User: The target is a YbaB/EbfC DNA-binding family protein from Streptosporangiaceae.

Target sequence: MSVSTDDSDQLRSLSSWLEPEPELRGRVGAVERDPAPGTLGPVTEALQIALGSGGAVAALSGVVVAWLGSRPGDVTVKLVRGEDQIEVSAGRVRSLDAGKLVDLTAEIAKVLEDPDDR

Starting nanobody: QVQLVEYGGGSVQAGGYLRLSCVASGSSFFTLATGWYRQAPGKERELVASITIGGGTDYADSVKGRFTISRDNAKNTVYLQMNSLKPEDTAVYYCAAIVVTATMTTYWGQGTQVTVSS

Here is the predicted structure of the unmutated complex.
């Protein structure tokens, strides 16, 4: 599955939150392209994540919500697994109470658990 | 695993103040929300105050203006400042946190007694 943002500079930050998770360790790869003129290196366009279990999906969902909740600006994360996708903004996460944060985290996990592997 | 430990309970005269602390420890976890709950003898446990990963707070009507919840992310600690204490605030106070690891689980502390004398 893939993860992207509308602010690609933030993907390195997100990757640094995902990689330490036991269920995601060794499962996160960067998708890069050549640097734009005037930049200092490859541009990360997306993260590729290998999901092997419900634990990995739950961990991904939780980290994304936690990461979005900690953003000072408004960034949107797009999660794609096969034909399923969901977009979540940092502004939305910051506006939600605890019960709705739980609901959002579960909604993300449910979308990502709908397998499309053939 | 995650552990929550409460500190700061005790006995105080009406009109006094106490500050409770909830310290979270463990490996590889994110906290979506932390709440303080209280339970007086013969009563149901009730929410007193909560704080979310995004910084949003909520309070029971009975404590608004007297209690303040806050968070120190560097110390993994959530505080409850209790001012203008009343005898009806007497209860065991519990912290609870919605934590994301490989799953999403609510953890509870062991509780700390607060006693307010008239």
């Amino acid at each position: 599955m893939s993860v992207s943002t509308d602010d690609s500079d933030q993907l390195r930050s997100l990757s640094s939150w995902l990689e330490p998770e036991p269920e995601l360790r060794g499962r996160v790869g960067a998708v890069e392209r050549d640097p734009a003129p005037g930049t200092l290196g490859p541009v990360t366009e997306a993260l590729q994540i290998a999901l092997g279990s419900g634990g990995a999906v739950a961990a991904l969902s939780g980290v994304v919500v936690a990461w979005l909740g900690s953003r000072p600006g408004d960034v949107t994360v797009k999660l794609v697994r096969g034909e399923d996708q969901i977009e979540v903004s940092a502004g939305r996460v910051r506006s939600l109470d605890a019960g709705k944060l739980v609901d959002l985290t579960a909604e993300i996990a449910k979308v990502l658990e709908d397998p499309d592997d053939r | 695993q995650v552990q929550l430990v409460e500190y700061g309970g005790g006995s105080v005269q009406a009109g006094g103040y106490l500050r409770l602390s909830c310290v979270a420890s463990g490996s590889s976890f994110f906290t979506l929300a932390t709440g303080w709950y209280r339970q007086a003898p013969g009563k149901e446990r009730e929410l007193v105050a909560s704080i979310t990963i995004g910084g949003g707070t909520d309070y029971a009507d009975s404590v608004k203006g007297r209690f303040t919840i806050s968070r120190d992310n560097a110390k993994n600690t959530v505080y409850l400042q209790m001012n203008s204490l009343k005898p009806e605030d007497t209860a065991v106070y519990y912290c609870a946190a919605i934590v994301v690891t490989a799953t999403m689980t609510t953890y509870w502390g062991q509780g700390t007694q607060v006693t307010v004398s008239s």

Expert: Every structure and binding verdict here comes from computation, not from experiment.

User: Numbering each chain sequentially, what about serine in place of the nanobody's Ala102, which rests against target Glu23 from CDR3?

Expert: It is predicted to be neutral, so the starting design remains the reference, our running best. Serine only grazes target Ala58, and its hydroxyl apparently adds little.

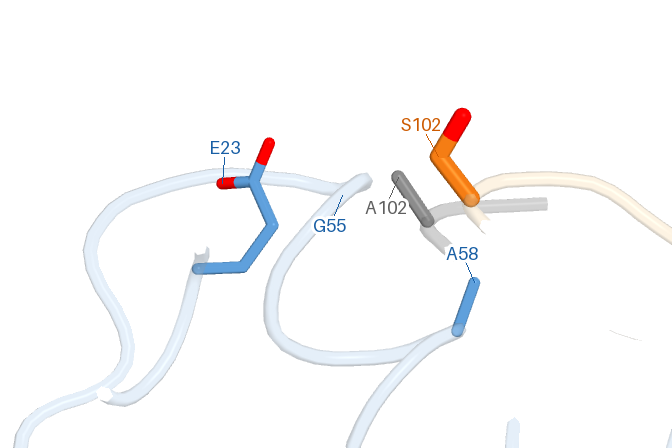
Serine in place of Ala102 near target Glu23 and Ala58, with the old side chain gray, the new orange and target residues blue. These views use one predicted model apiece and draw its polar contacts as dashes; the text goes by what most predictions agree on, which may be fewer bonds.

User: And serine in place of Thr52 in CDR2, which contacts target Asp97, Ala98 and Leu101?

Expert: That is predicted to be highly deleterious, with no reliable binding arrangement. Serine lacks threonine's methyl group, which may be needed to fit this patch snugly.

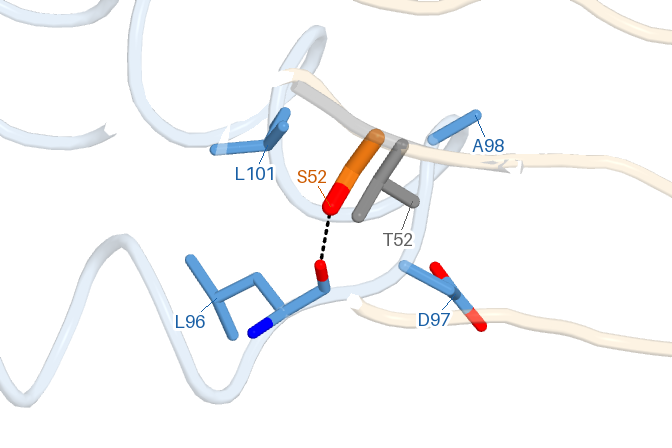
Serine in place of Thr52, with target Asp97, Ala98 and Leu101.

User: Take asparagine in place of Ser28 and methionine in place of Ile53. Ser28 in CDR1 skims target Pro20, Glu21 and Pro22; Ile53 lies on target Ala66 and Gly69.

Expert: This candidate is far less likely to bind, by the model, and cannot be placed confidently. Flexible methionine may suit that flat helix face poorly, but either change could be responsible.

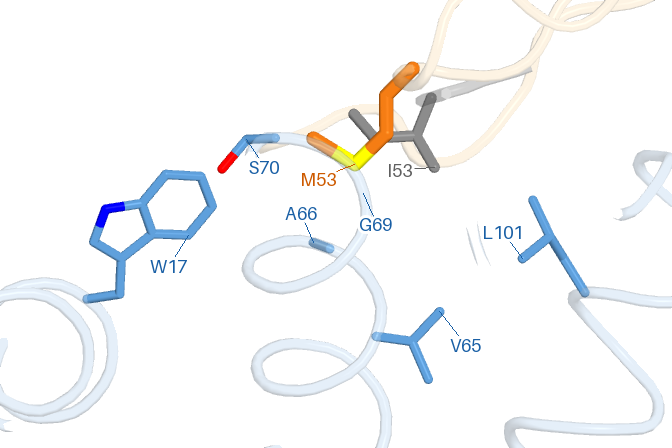
Methionine in place of Ile53, with target Ala66 and Gly69.

User: What about asparagine in place of Gly56 in CDR2 and glycine in place of Thr103 in CDR3? Neither original residue steadily touches the target.

Expert: The pair is predicted to improve binding and becomes the reference. Asn56 hydrogen-bonds to the backbone of target Ser95 and leans on Leu96, while Gly103 has no steady partner. The nanobody's Val100 gains target Val63, and its Ala102 loosens from Glu23. Asparagine's added reach plausibly helps, though the changes are not separated.

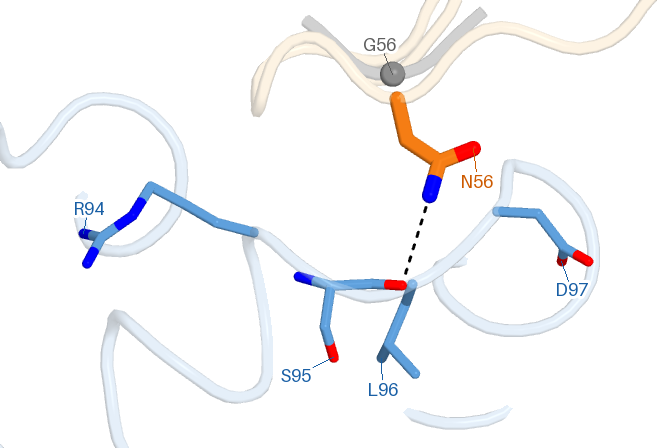
Asparagine in place of Gly56, with target Ser95 and Leu96.

User: How about arginine in place of Ile98 and tyrosine in place of Ala102? In CDR3, Ile98 meets target Val102, and Ala102 brushes Glu21 and Glu23.

Expert: They are predicted to be very harmful. Arg98 still meets target Val102 and Tyr102 reaches Pro22, but the nanobody's Val100 loses Val63. A charge against a nonpolar partner, or a ring crowding the loop, could explain it.

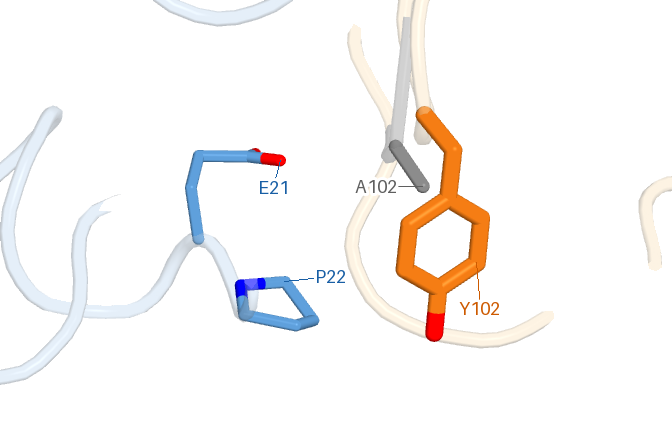
Tyrosine in place of Ala102, with target Glu21 and Pro22.

User: Consider tyrosine in place of Phe30, methionine in place of Ile53, leucine in place of Gly54 and arginine in place of Ile98. On the target, Phe30 contacts Trp17, Val63 and Ala66; Ile53, Ala66 and Gly69; Gly54, lightly, Gly69 and Arg94; and Ile98, Val102.

Expert: Together they are predicted to impair binding severely, leaving no dependable complex. Met53 and Arg98 each appear in an earlier losing candidate, but no single change can be blamed.

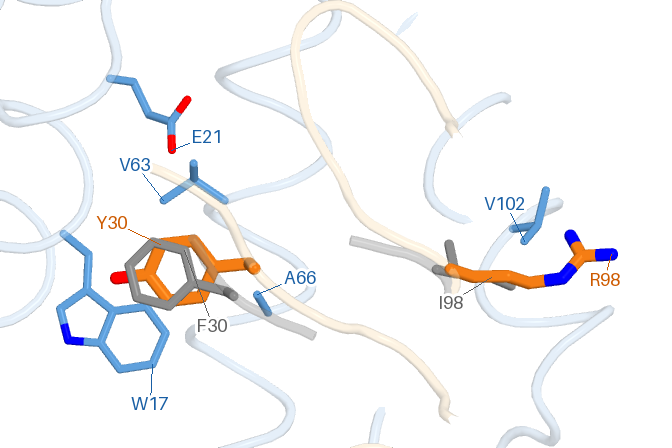
An overlay of tyrosine in place of Phe30 and arginine in place of Ile98, with target Trp17 and Val102.

User: And isoleucine in place of Leu32 with tyrosine in place of Ala33? In CDR1, Leu32 covers target Val65 and Ala66, and Ala33 touches Ala98.

Expert: The candidate is predicted to bind much more weakly. Ile32 keeps only Ala66, while Tyr33 stays on Ala98. The nanobody's Phe30 loses target Val63, and its Thr52 loses Ala98. Different branching or extra bulk may pry the surfaces apart.

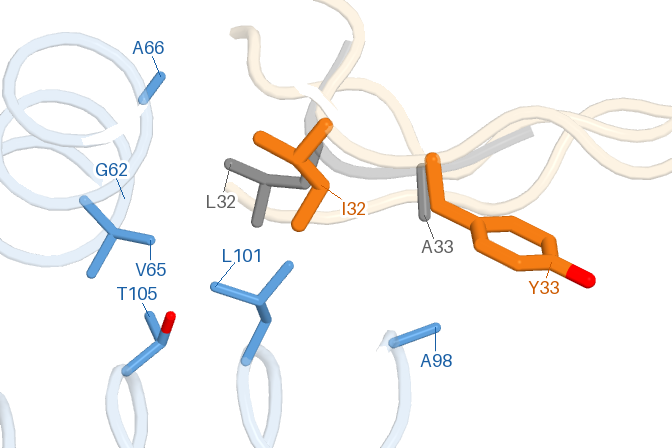
Isoleucine in place of Leu32 and tyrosine in place of Ala33, with target Val65, Ala66 and Ala98.

User: What of tryptophan in place of Ala33, leucine in place of Ile53, glutamine in place of Gly54 and tryptophan in place of Met104? Their present target partners are, respectively, Ala98; Ala66 and Gly69; Gly69 and Arg94, faintly; and Val102 and Thr105.

Expert: The set is predicted to be strongly deleterious, and no convincing placement emerges. So much added bulk probably overfills a close-fitting interface.

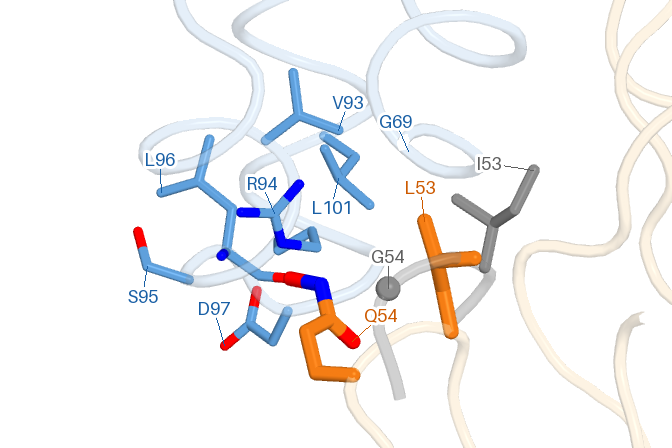
Glutamine in place of Gly54 and leucine in place of Ile53, with target Gly69 and Arg94.

User: Take tyrosine in place of Thr52, which lies against target Asp97, Ala98 and Leu101, and glutamine in place of Asn56, which bonds to Ser95 and touches Leu96.

Expert: Binding is far less likely, by the model, and the arrangement is uncertain. With serine also faring badly, position 52 may need threonine's size and shape, though glutamine could contribute.

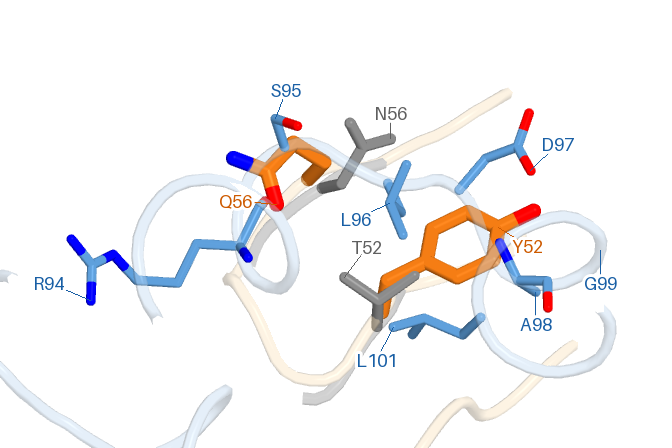
An overlay of tyrosine in place of Thr52 and glutamine in place of Asn56, with target Ser95 and Ala98.

User: What about arginine in place of Ser28, isoleucine in place of Leu32, tyrosine in place of Thr52 and serine in place of Asn56? Ser28 skims target Pro20 and Glu21, and the others hold the contacts just described.

Expert: These are predicted to be very harmful. The nanobody binds in a different orientation, with Ile32 on target Gly62 and Tyr52 on target Gly54, Gly55 and Ala58. Arg28 merely grazes Ala98, and Ser56 brushes target Gly54 and Glu113. The original fit apparently cannot accommodate this combination.

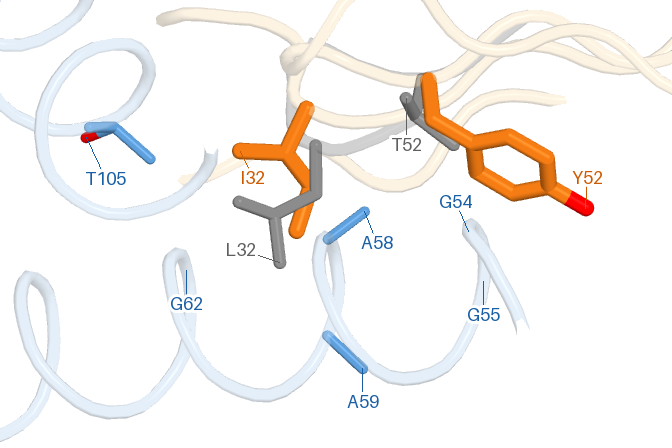
Isoleucine in place of Leu32 and tyrosine in place of Thr52, superimposed near target Gly55, Ala58 and Gly62.

User: And glycine in place of Thr101, a CDR3 residue lightly touching target Glu21 and Pro22?

Expert: It is predicted to be beneficial and becomes the reference. Gly101 brushes target Glu21, Ala58 and Ala59, although the nanobody's Val100 loses Val63. These contacts explain little; removing the side chain may let the loop settle nearer the helix.

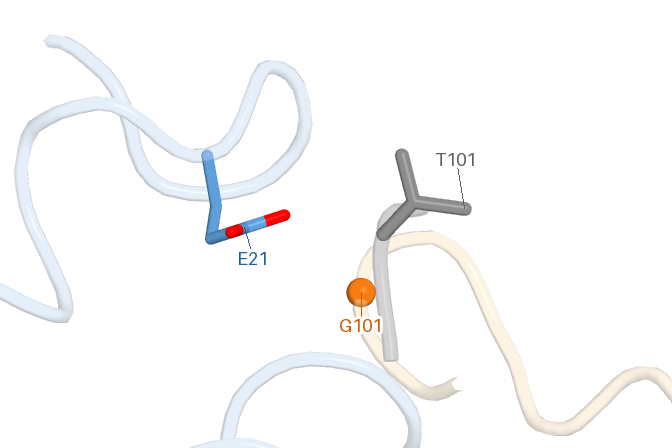
Glycine in place of Thr101, with target Glu21.

User: How about isoleucine in place of Leu32, on target Val65 and Ala66, with proline in place of Ala102, which skims Glu21, Glu23 and Ala59?

Expert: Much weaker binding is predicted. Ile32 trades its partners for target Leu101, and Pro102 rests on Glu23. Every candidate with Ile32 so far does poorly, suggesting that leucine's shape matters, but proline could also strain CDR3.

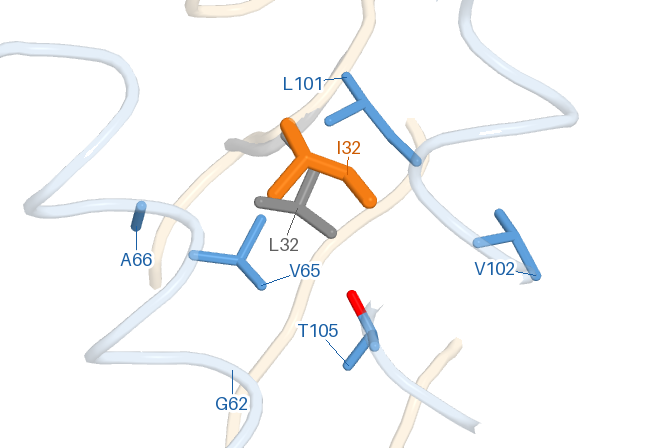
Isoleucine in place of Leu32, with target Val65, Ala66 and Leu101.

User: Consider phenylalanine in place of Leu32 and aspartate in place of Asn56, again the partners of target Val65 and Ala66, and of Ser95 and Leu96.

Expert: The pair is predicted to impair binding greatly, with no trustworthy placement. The ring may be too large, or aspartate's charge may be unwelcome near target Asp97.

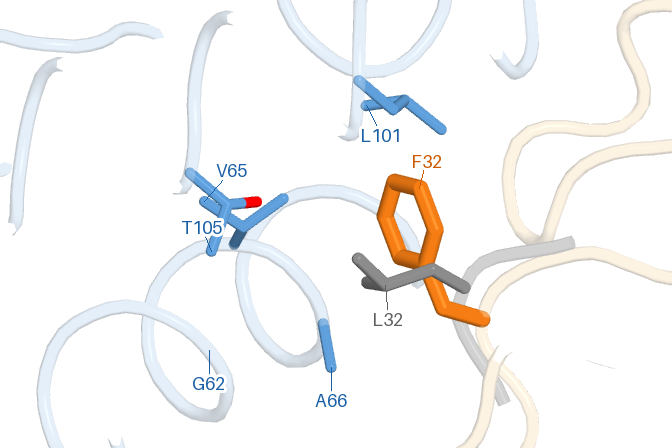
An overlay of phenylalanine in place of Leu32, with target Val65 and Ala66.

User: What about tyrosine in place of Phe30, isoleucine in place of Asn56, serine in place of Gly103 and valine in place of Met104? On the target, Phe30 contacts Trp17, Val63 and Ala66; Asn56, Ser95 and Leu96; Gly103, faintly, Ala58; and Met104, Val102 and Thr105.

Expert: This candidate is predicted to bind more tightly and becomes the reference. Tyr30 keeps the ring's contacts and adds a hydrogen bond to Trp17's backbone. Ile56 rests on Ser95 without asparagine's bond, Ser103 grazes Ala58, and Val104 retains only light contact with its partners. The nanobody's Leu32 gains target Leu101, and its Ala102 regains Glu23. Tyrosine's hydroxyl is a plausible contributor, but the credit cannot be divided.

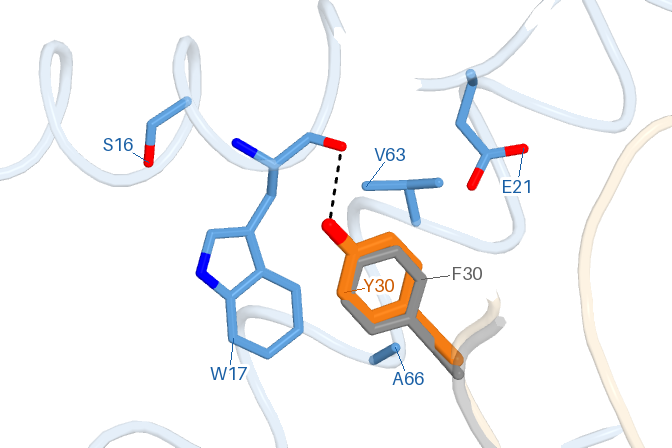
Tyrosine in place of Phe30, with target Trp17, Val63 and Ala66.

User: And leucine in place of Ile53, on target Ala66 and Gly69, with tryptophan in place of Ile56, on Ser95?

Expert: They are predicted to be harmful. Leu53 keeps its partners and Trp56 spans Ser95, Leu96 and Asp97. The nanobody's Tyr30 gains Glu21, but its Leu32 swaps target Ala66 and Leu101 for Val102. Broader contact at the edge may come at the center's expense.

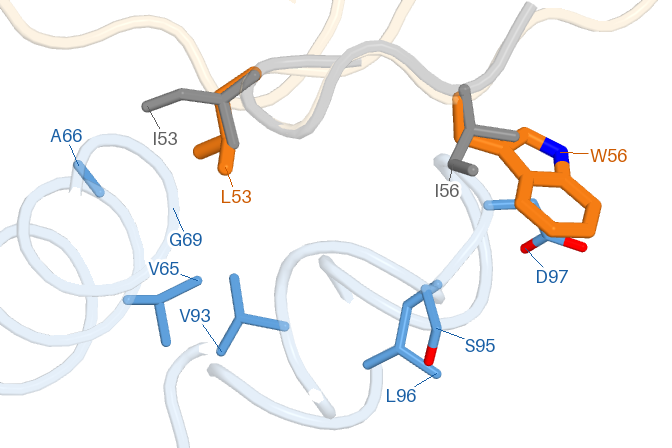
Leucine in place of Ile53 and tryptophan in place of Ile56, with target Ala66, Gly69 and Ser95.

User: Take arginine in place of Tyr30, which bonds to target Trp17 and contacts Val63 and Ala66, and isoleucine in place of Ala33, on Ala98.

Expert: These are predicted to be highly deleterious. Arg30 only brushes Ala66, Ile33 stays on Ala98, and the nanobody shifts. Its Leu32 loses target Leu101, its Ile98 loses Val102, and its Val100 moves from Gly62 to Val102 and Thr105. Losing the ring or enlarging position 33 could each unseat it.

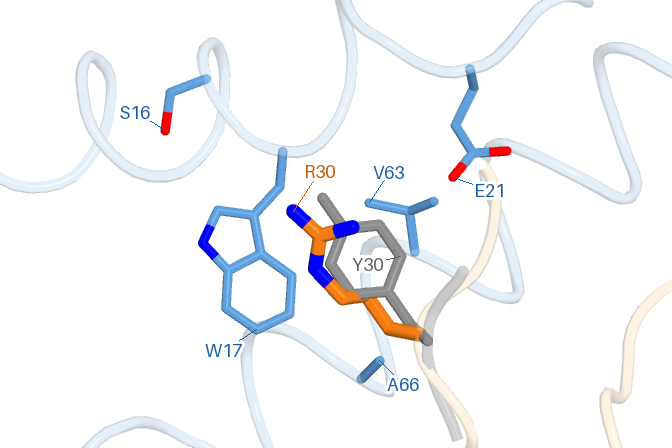
Arginine in place of Tyr30, with target Trp17, Val63 and Ala66.

User: Which design is best overall?

Expert: The one carrying Tyr30, Ile56, Gly101, Ser103 and Val104. It is predicted to bind far better than the start, with a confident interface.

Its sequence: QVQLVEYGGGSVQAGGYLRLSCVASGSSFYTLATGWYRQAPGKERELVASITIGGITDYADSVKGRFTISRDNAKNTVYLQMNSLKPEDTAVYYCAAIVVGASVTTYWGQGTQVTVSS

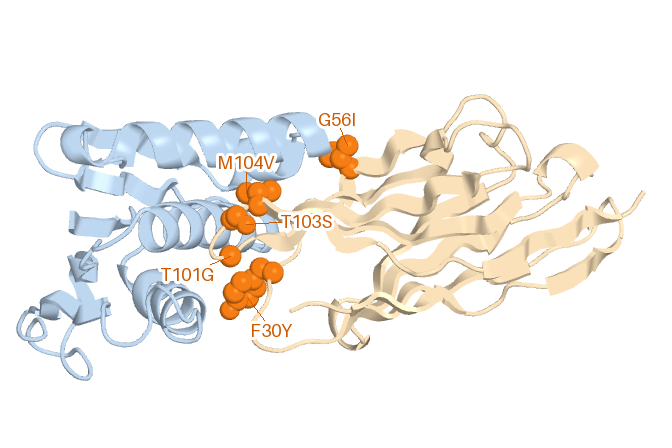
The final complex, target pale blue and nanobody pale orange, with changed side chains as orange spheres.

User: What does this target want from a binder?

Expert: The predictions favor close, largely nonpolar packing against its helices. In CDR1, that means an aromatic ring at 30 against Trp17, Val63 and Ala66, with tyrosine also bonding to the backbone; leucine at 32 against Val65, Ala66 and Leu101; and small alanine at 33 against Ala98. In CDR2, they favor threonine at 52 against Asp97, Ala98 and Leu101, isoleucine at 53 over Ala66 and Gly69, and a medium, uncharged residue at 56 near Ser95. In CDR3, Ile98 meets target Val102, Val100 covers Gly62, a small residue at 102 sits by Glu23, and Gly101 forms a backbone-to-backbone hydrogen bond with Ala59 in the final model.

They disfavor shrinking Thr52 and, on evidence from combined changes only, reshaping Leu32 or Ile53, adding bulk at 33, 52 or 54, and putting arginine at 30 or 98.